The target was a HEPN domain-containing protein from Thermoprotei.

Target sequence: MSGEYVVRLKRRALKFLETSEKSDDPDLSTFLAEQAIQLYVKGVYYEIVGEKIRGHGIRSLLGSLSRELERNGIKHDELDRFVRERRDLLVDLEEAYTESRYGEGDYTEDKSRVFISLAKETIELLKEVERNAMD

Starting binder sequence: SIEELLKKLDDDDDDDFVKNIVEFFKPLSKNNSKSTAHSYMKFFLELFKDVGYSDDQVKLLEKIFEEIINS

Here is the predicted structure of the unmutated complex.
């Protein structure tokens, strides 16, 4: 049932975020934080749209969600503003994901903490989007 | 092979969840000692357990990680 898939993705996302905060390996923390966002947005997308979305680009996933919210007459201006205001950080995190697949990650603790904070903000925004859509 | 083992896990992997972790692990394993690679493997196996993978699925994942370490 659709509820099981959404719960599974959100649970995995939140566990990854929690684990990213506890890890002392910045490359691992960055990977987990990035994956947490991908999983959570895919869960919210399925919950609202009723279809699975594929892809790895965080901004593309968030943009697709915004477009579906607009199509359904659901508030999306806060999501759009978030993506616009954090564009450079989201681009950096997308690049971190790509670079990790080639063994080229070499992130500092400071940078990984910024990425963890971004993932927390993104997931909190997605929770609000979900609440607004369910009302 | 790794591909065959991944196919056995594929009923829950529509989002490339396992594949993404495996692809992150490959360079990690290559760039470290086997002892360090096994430590990372143990970390990921516990993470899979925590997110709800069955004992049989974790055994398949262990085989995948061991294949990578020994390749």
């Amino acid at each position: 049932m659709s509820g099981e898939y959404v719960v599974r993705l959100k649970r995995r996302a939140l566990k990854f975020l929690e684990t990213s905060e506890k890890s002392d390996d910045p490359d691992l923390s960055t990977f987990l934080a990035e994956q947490a966002i991908q999983l959570y947005v895919k869960g919210v997308y399925y919950e609202i749209v009723g279809e699975k979305i594929r892809g790895h680009g965080i901004r593309s996933l968030l943009g697709s969600l915004s477009r579906e919210l607009e199509r359904n007459g659901i508030k999306h201006d806060e999501l759009d503003r978030f993506v616009r205001e954090r564009r450079d950080l989201l681009v950096d995190l997308e690049e971190a994901y790509t670079e990790s697949r080639y063994g080229e990650g070499d992130y500092t603790e400071d940078k990984s903490r910024v990425f963890i904070s971004l993932a927390k903000e993104t997931i909190e925004l997605l929770k609000e989007v979900e609440r607004n859509a369910m009302d | 092979s790794i591909e065959e083992l991944l196919k056995k896990l594929d009923d829950d992997d529509d989002d490339d969840f396992v594949k993404n972790i495996v692809e992150f692990f490959k360079p990690l394993s290559k760039n470290n000692s086997k002892s360090t690679a096994h430590s990372y493997m143990k970390f990921f196996l516990e993470l899979f357990k925590d997110v709800g993978y069955s004992d049989d699925q974790v055994k398949l994942l262990e085989k995948i990680f061991e294949e990578i370490i020994n390749s």

Every structure and outcome here is a computed prediction, untested by experiment.

## Variant 1

We began with four binder substitutions: D16E, P27E, N31K and V51L. D16 lay against target H56, P27 against target G103, which N31 grazed, and V51 against target R12 and K15.

Together they were predicted to improve binding, and this variant became the reference. E27 spread across target R101, Y102 and G103, while K31 formed a salt bridge with target D27 and a hydrogen bond to the target's G105 backbone. Those additions plausibly helped, though no substitution was tested alone.

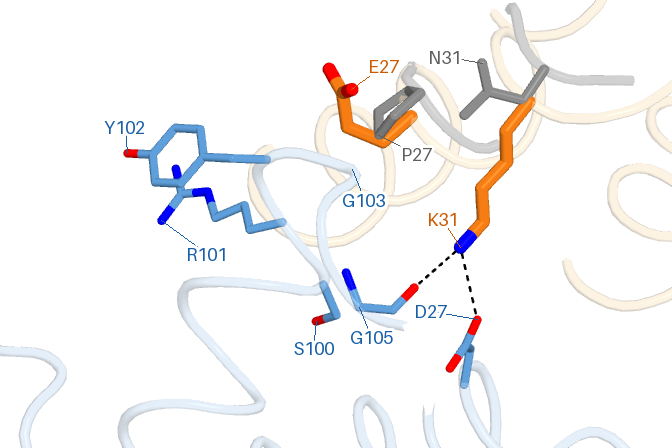
P27E and N31K near target D27, R101 and G105, with old side chains gray, new ones orange and target residues blue. Dashes in these pictures mark polar contacts in a single prediction; only those that persist from model to model count as bonds in the text.

## Variant 2

Next came D12Y, D14Q, F24M and L51Y. D12 had no steady partner, D14 paired with target K52, F24 rested on target L28, F31 and S100, and L51 on target R12 and K15.

Computed binding fell sharply. The binder could not be placed reliably on the target, leaving no contacts to explain why.

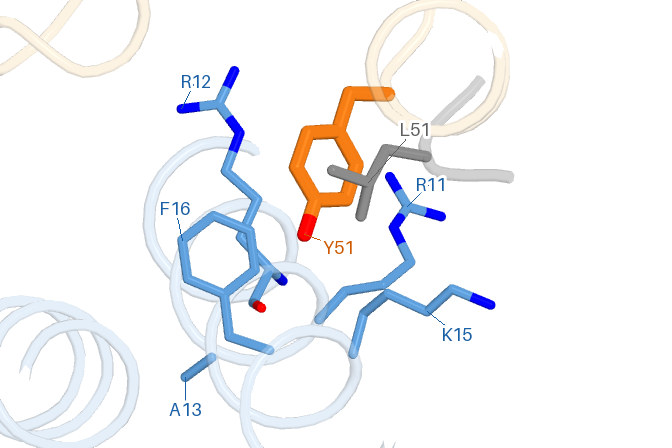
L51Y beside target R12, K15 and F16.

## Variant 3

This variant combined D12E, E16L, N20D and L51F. D12 was free of the target, E16 brushed target R54 and H56, N20 hydrogen-bonded to target Q35 and R101, and L51 met target R12 and K15.

The modelled interaction got much weaker, despite new salt bridges from E12 to target R8 and D20 to target R101. Aspartate lacks asparagine's hydrogen-bond donor, and losing the bond to target Q35 may have contributed.

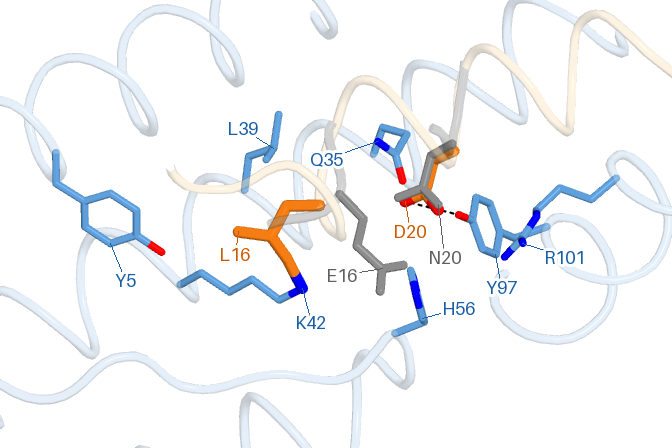
N20D and E16L with target Q35, K42, Y97 and R101.

## Variant 4

Now consider I21M, F24Y, Y40F and D50Y. I21 and F24 covered the target's hydrophobic patch of F16, L28 and F31. Y40 hydrogen-bonded to target D25, and D50 paired with target K15.

The set was expected to hurt badly. The patch stayed covered and Y50 reached target E18, but both the hydrogen bond and the salt bridge disappeared, as did binder N20's hydrogen bonds. Those polar losses probably outweighed the gains.

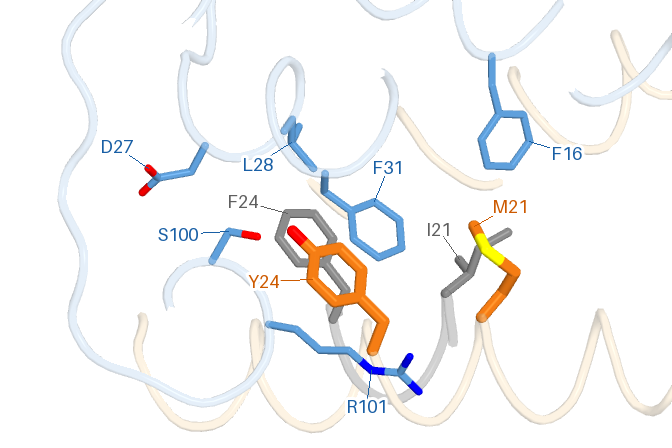
F24Y and I21M against target F16, L28 and F31.

## Variant 5

F24Y returned with just L51M. In the reference, F24 touched target L28, F31 and S100, and L51 touched target R12 and K15.

This pair was predicted to impair binding severely. Both positions kept those neighbors, but binder K31 lost its links to target D27 and G105. The added hydroxyl may suit the hydrophobic patch poorly, although the contacts hardly explain so large a drop.

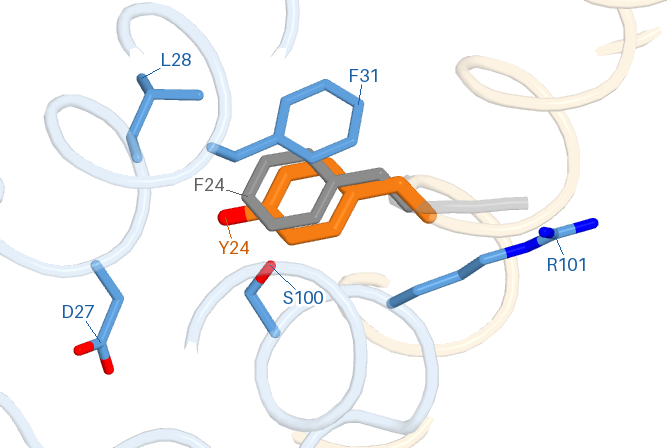
F24Y beside target L28, F31 and S100.

## Variant 6

Here the substitutions were D14R, D15N, L51V and G52E. D14 and D15 formed salt bridges with target K52 and R12, respectively. L51 leaned on target R12 and K15, while G52 had no lasting contact.

Computed binding went far down. E52 paired with target R11, but N15 disengaged and R14 sat near the like charge of target R54. Removing acids beside this basic surface was a likely cost.

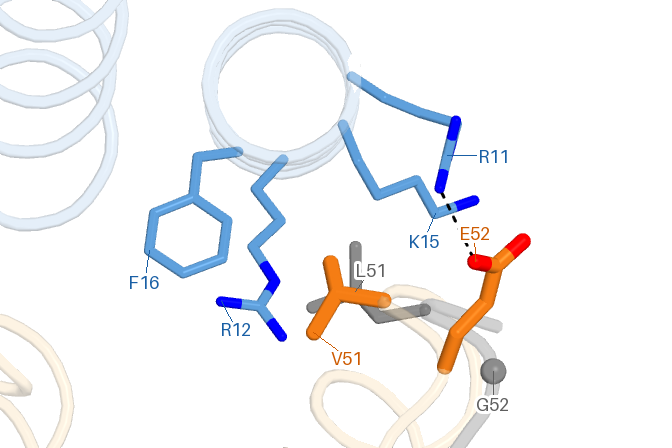
L51V and G52E near target R11, R12 and K15.

## Variant 7

V18L and L28M changed two residues in the binder's second helix, neither in steady contact with the target.

The modelled interaction was essentially unchanged, so the reference stayed. M28 reached target D27, Y102 and G103, while binder N20 lost its hydrogen bond to target R101. Gains and losses may have cancelled.

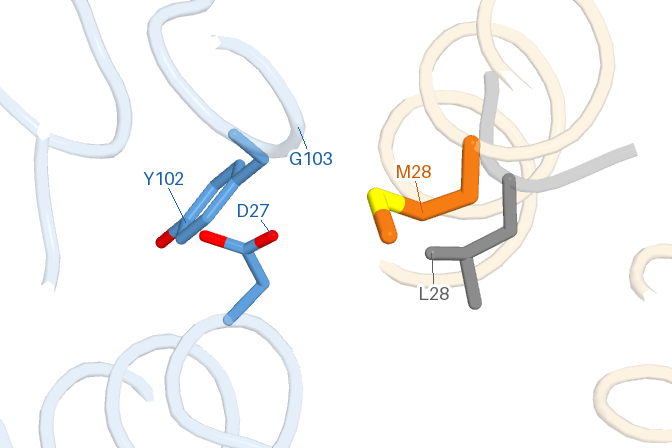
Binder L28M with target D27, Y102 and G103.

## Variant 8

Then came D14E, F17Q, L47H and G52D. D14 paired with target K52, F17 nestled against target R12, F16 and L39, and L47 against target K15 and F16. G52 had no partner.

These were expected to hurt greatly. The binder shifted, E14 lost the salt bridge, Q17 hydrogen-bonded to target Q38, and H47 only grazed target K15. Making two hydrophobic side chains polar probably undermined the packing around target F16.

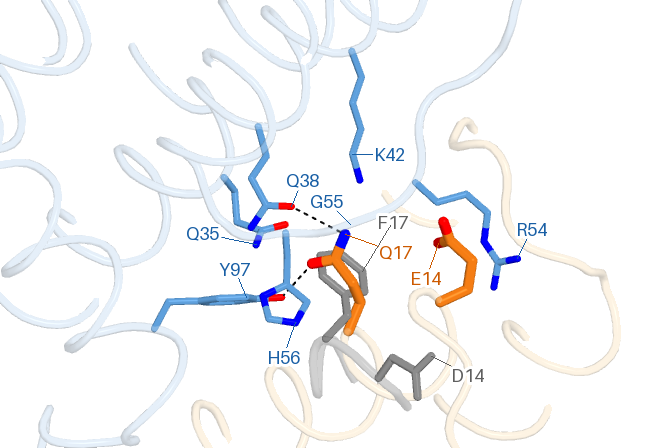
F17Q and D14E near target Q38, K42 and R54, with the old binder laid onto the new pose.

## Variant 9

This variant carried E16P, F24I, D50S and Y53W. E16 skimmed target R54 and H56, F24 covered target L28, F31 and S100, D50 paired with target K15, and Y53 hydrogen-bonded to target R12.

The result was a much weaker modelled interaction. I24 no longer reached target L28, and S50 and W53 kept only glancing contacts. Any of these losses could have mattered, and proline may also have disturbed the helix.

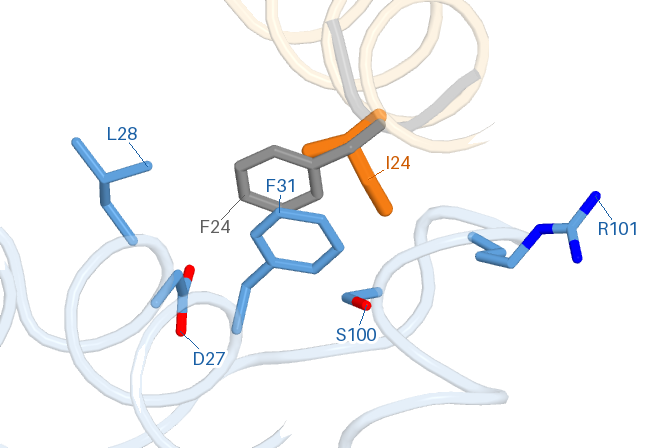
F24I with target L28, F31 and S100.

## Variant 10

Take D12M, D14E, F17P and S39D. D12 and S39 lacked steady contacts, D14 paired with target K52, and F17 lay on target R12, F16 and L39.

Computed binding went down. E14 preserved the salt bridge, but P17 lost touch with target R12, as did binder D11. Replacing a large ring with a helix-straining proline was one plausible cause.

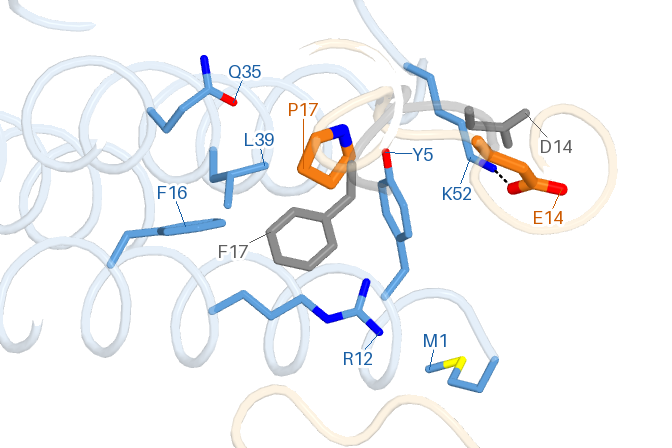
F17P and D14E with target R12, F16, L39 and K52.

## Variant 11

F17Y, N20R, E27D and L51F came together. F17 and L51 both touched target R12, N20 hydrogen-bonded to target Q35 and R101, and E27 lay along target R101 to G103.

Predicted binding held about level, and the reference was retained. Y17 hydrogen-bonded to target R12, R20 paired with target E34, and binder D27 with target R101. Binder D11 and K31 lost their salt bridges, suggesting an even trade.

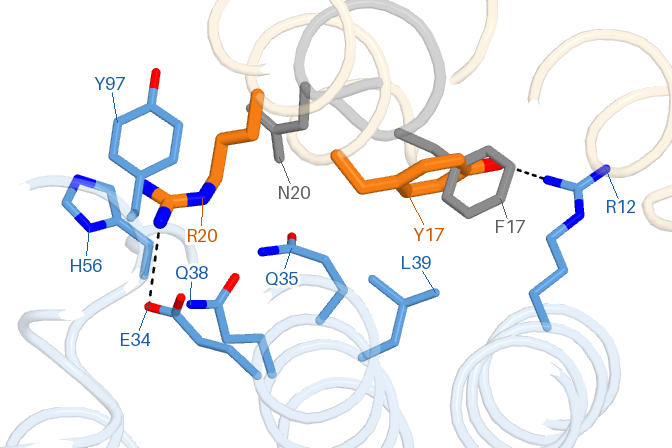
N20R and F17Y among target R12, E34, H56 and Y97.

## Variant 12

The next set was E16D, N20D, E23D and L47P. E16 brushed target R54 and H56, N20 bonded to target Q35 and R101, E23 touched that same arginine, and L47 met target K15 and F16.

The combination was predicted to impair binding heavily. D20 hydrogen-bonded to target Y97, but the shorter D16 and D23 largely withdrew. P47 kept its neighbors, so any harm from it more likely came from straining the binder's third helix.

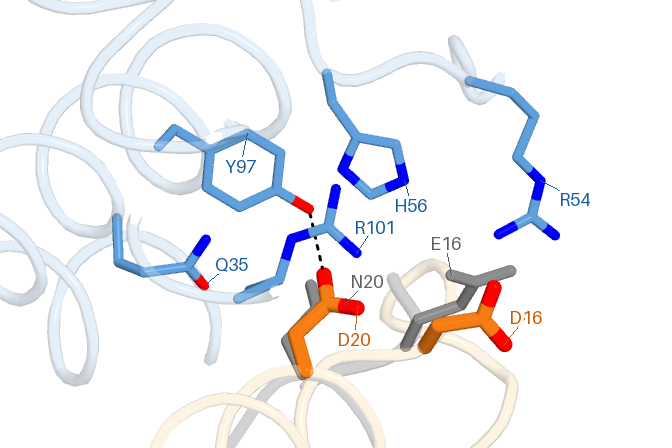
N20D and E16D near target Q35, H56, Y97 and R101.

## Variant 13

D11K, D15S, K42N and K59Q altered four charged binder residues. Both aspartates formed salt bridges with target R12, whereas neither lysine steadily touched the target.

The modelled interaction got weaker. S15 made no lasting contact, and K11 lay against the positively charged target R8. Again, this basic face seemed to prefer acidic partners.

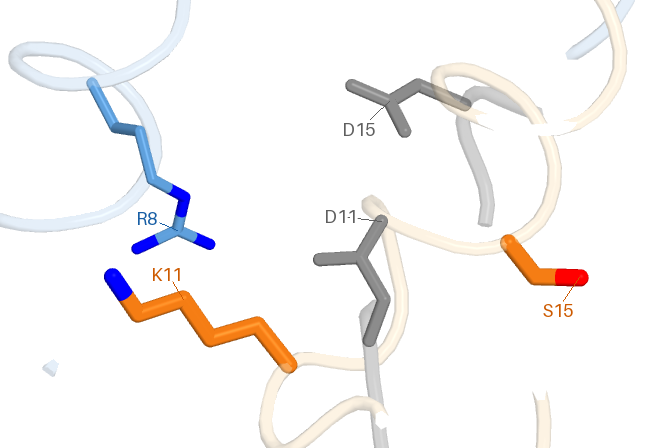
D11K and D15S with target R8, the old binder laid onto the new pose.

## Variant 14

Here we had I21L, E23L, K31R and Y40F. I21 touched target F16 and F31, E23 touched target R101, K31 linked to target D27 and G105, and Y40 hydrogen-bonded to target D25.

Computed binding dropped steeply. R31 preserved lysine's links, but L21 lost target F16, F40 lacked the hydrogen-bonding hydroxyl, and binder F17 and N20 also shed contacts. Several small losses may have added up.

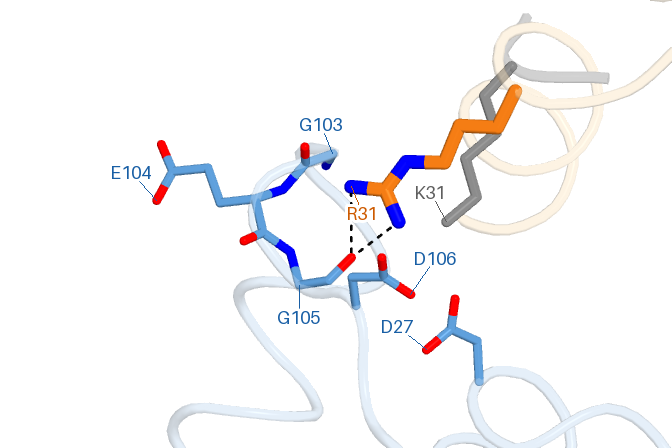
K31R beside target D27 and G105.

## Variant 15

Now take D14N, F17W, F24W and E27A. D14 paired with target K52, F17 met target R12, F16 and L39, F24 met target L28, F31 and S100, and E27 spanned target R101 to G103.

This was expected to hurt. Both tryptophans kept the old contacts, but N14 disengaged and A27 retained only target R101. Lost salt bridges at binder positions 11, 14 and 31 may have mattered as much as ring size.

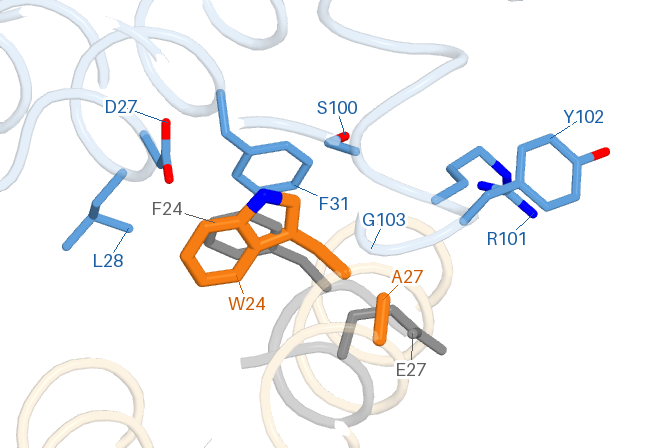
F24W and E27A with target L28, F31 and R101.

## Variant 16

D14V, E16W, N20R and K31R followed. D14 and K31 paired with target K52 and D27, respectively, E16 grazed target R54 and H56, and N20 bonded to target Q35 and R101.

The modelled interaction became far weaker. W16 settled against target Q38 and H56, and R20 paired with target E34, but both original salt bridges vanished. Since N20R had been tolerated in variant 11, its companions probably mattered here.

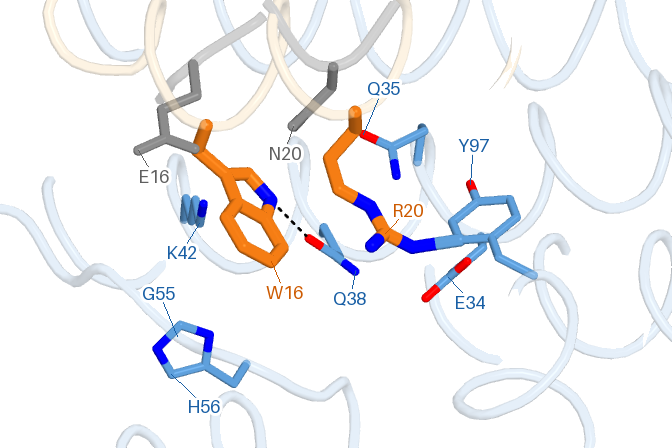
N20R and E16W near target E34, Q38 and H56.

## Variant 17

Y40G and F43D changed the binder's third helix, where Y40 hydrogen-bonded to target D25 and F43 rested on target T19, L28 and L32.

A large fall in computed binding followed. G40 made no steady contact, and D43 scarcely reached target L28. Removing both rings likely stripped away useful packing while placing a charge beside a hydrophobic surface.

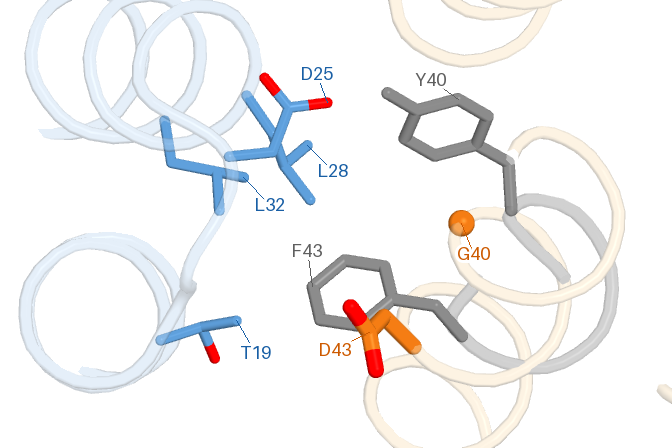
F43D and Y40G with target T19, D25, L28 and L32.

## Variant 18

Another pair was D12M and L47F. D12 had no steady partner, and L47 lay against target K15 and F16.

The pair was predicted to improve binding and became the reference. F47 kept both neighbors and added target T19 and L32, while M12 stayed off the interface. The larger ring probably filled the space better, but it was not tested alone, and other contacts moved: binder E16 paired with target K42, and binder F17 left target R12 and F16.

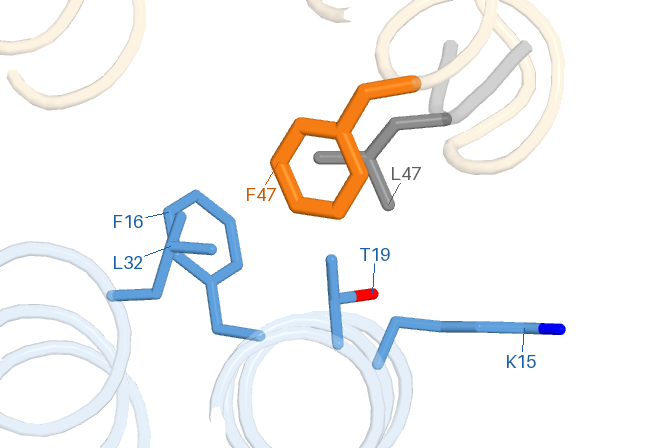
L47F against target K15, F16, T19 and L32.

## Variant 19

That reference received D14V, F17Y, F24Y and E27I. D14 now paired with target R8 and R12, F17 met target Q35, Q38, L39 and K42, F24 covered target L28 and F31, and E27 brushed target S100.

Computed binding declined. Y17 hydrogen-bonded to target R12, Y24 kept its neighbors, and I27 reached target R101 and Y102. However, V14 lost both salt bridges, which may have outweighed those gains.

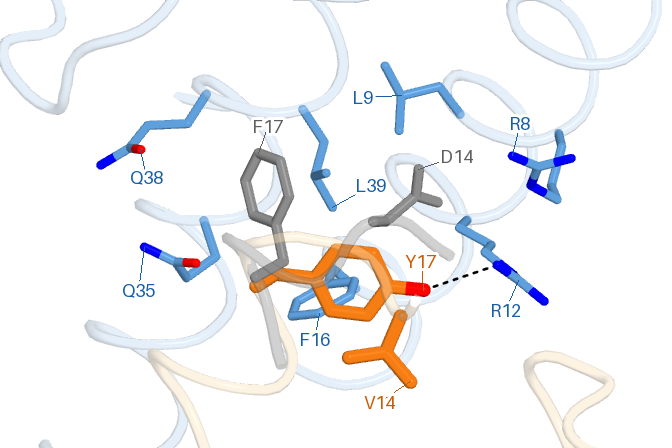
F17Y and D14V near target R8, R12, F16 and L39.

## What the predictions favored

The best design was variant 18, carrying D12M, D16E, P27E, N31K, L47F and V51L. Its modelled interaction was far stronger than the starting binder's.

Final binder sequence: SIEELLKKLDDMDDDEFVKNIVEFFKELSKKNSKSTAHSYMKFFLEFFKDLGYSDDQVKLLEKIFEEIINS

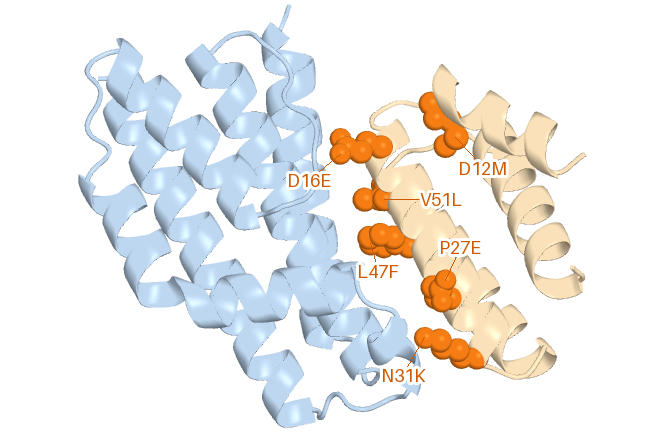
The whole final complex, with the target pale blue, the binder pale orange and side chains that differ from the start as orange spheres.

Because substitutions always came in groups, preferences at single positions remain inferences. The predictions favored a hydrophobic center, with binder I21, F24, F43, F44, F47 and L51 covering the surface around target F16, L28, F31 and L32, and an aromatic residue at binder position 17 beside target L39.

Around that center, they favored complementary charges and hydrogen bonds. The binder's acidic D13 and D14 faced target R8 and R12, and its E16 faced target K42. The amide of N20 bonded to target Q35 and Y97, while the tyrosines Y40 and Y53 bonded to target D25 and R12, respectively.

The predictions argued against removing acids from binder positions 11, 14 and 15, putting proline into the interface helices, or placing small or strongly polar side chains at positions 17, 43 and 47. They also favored keeping binder F24 and Y40, since every variant that replaced either, however conservatively, had lower computed binding.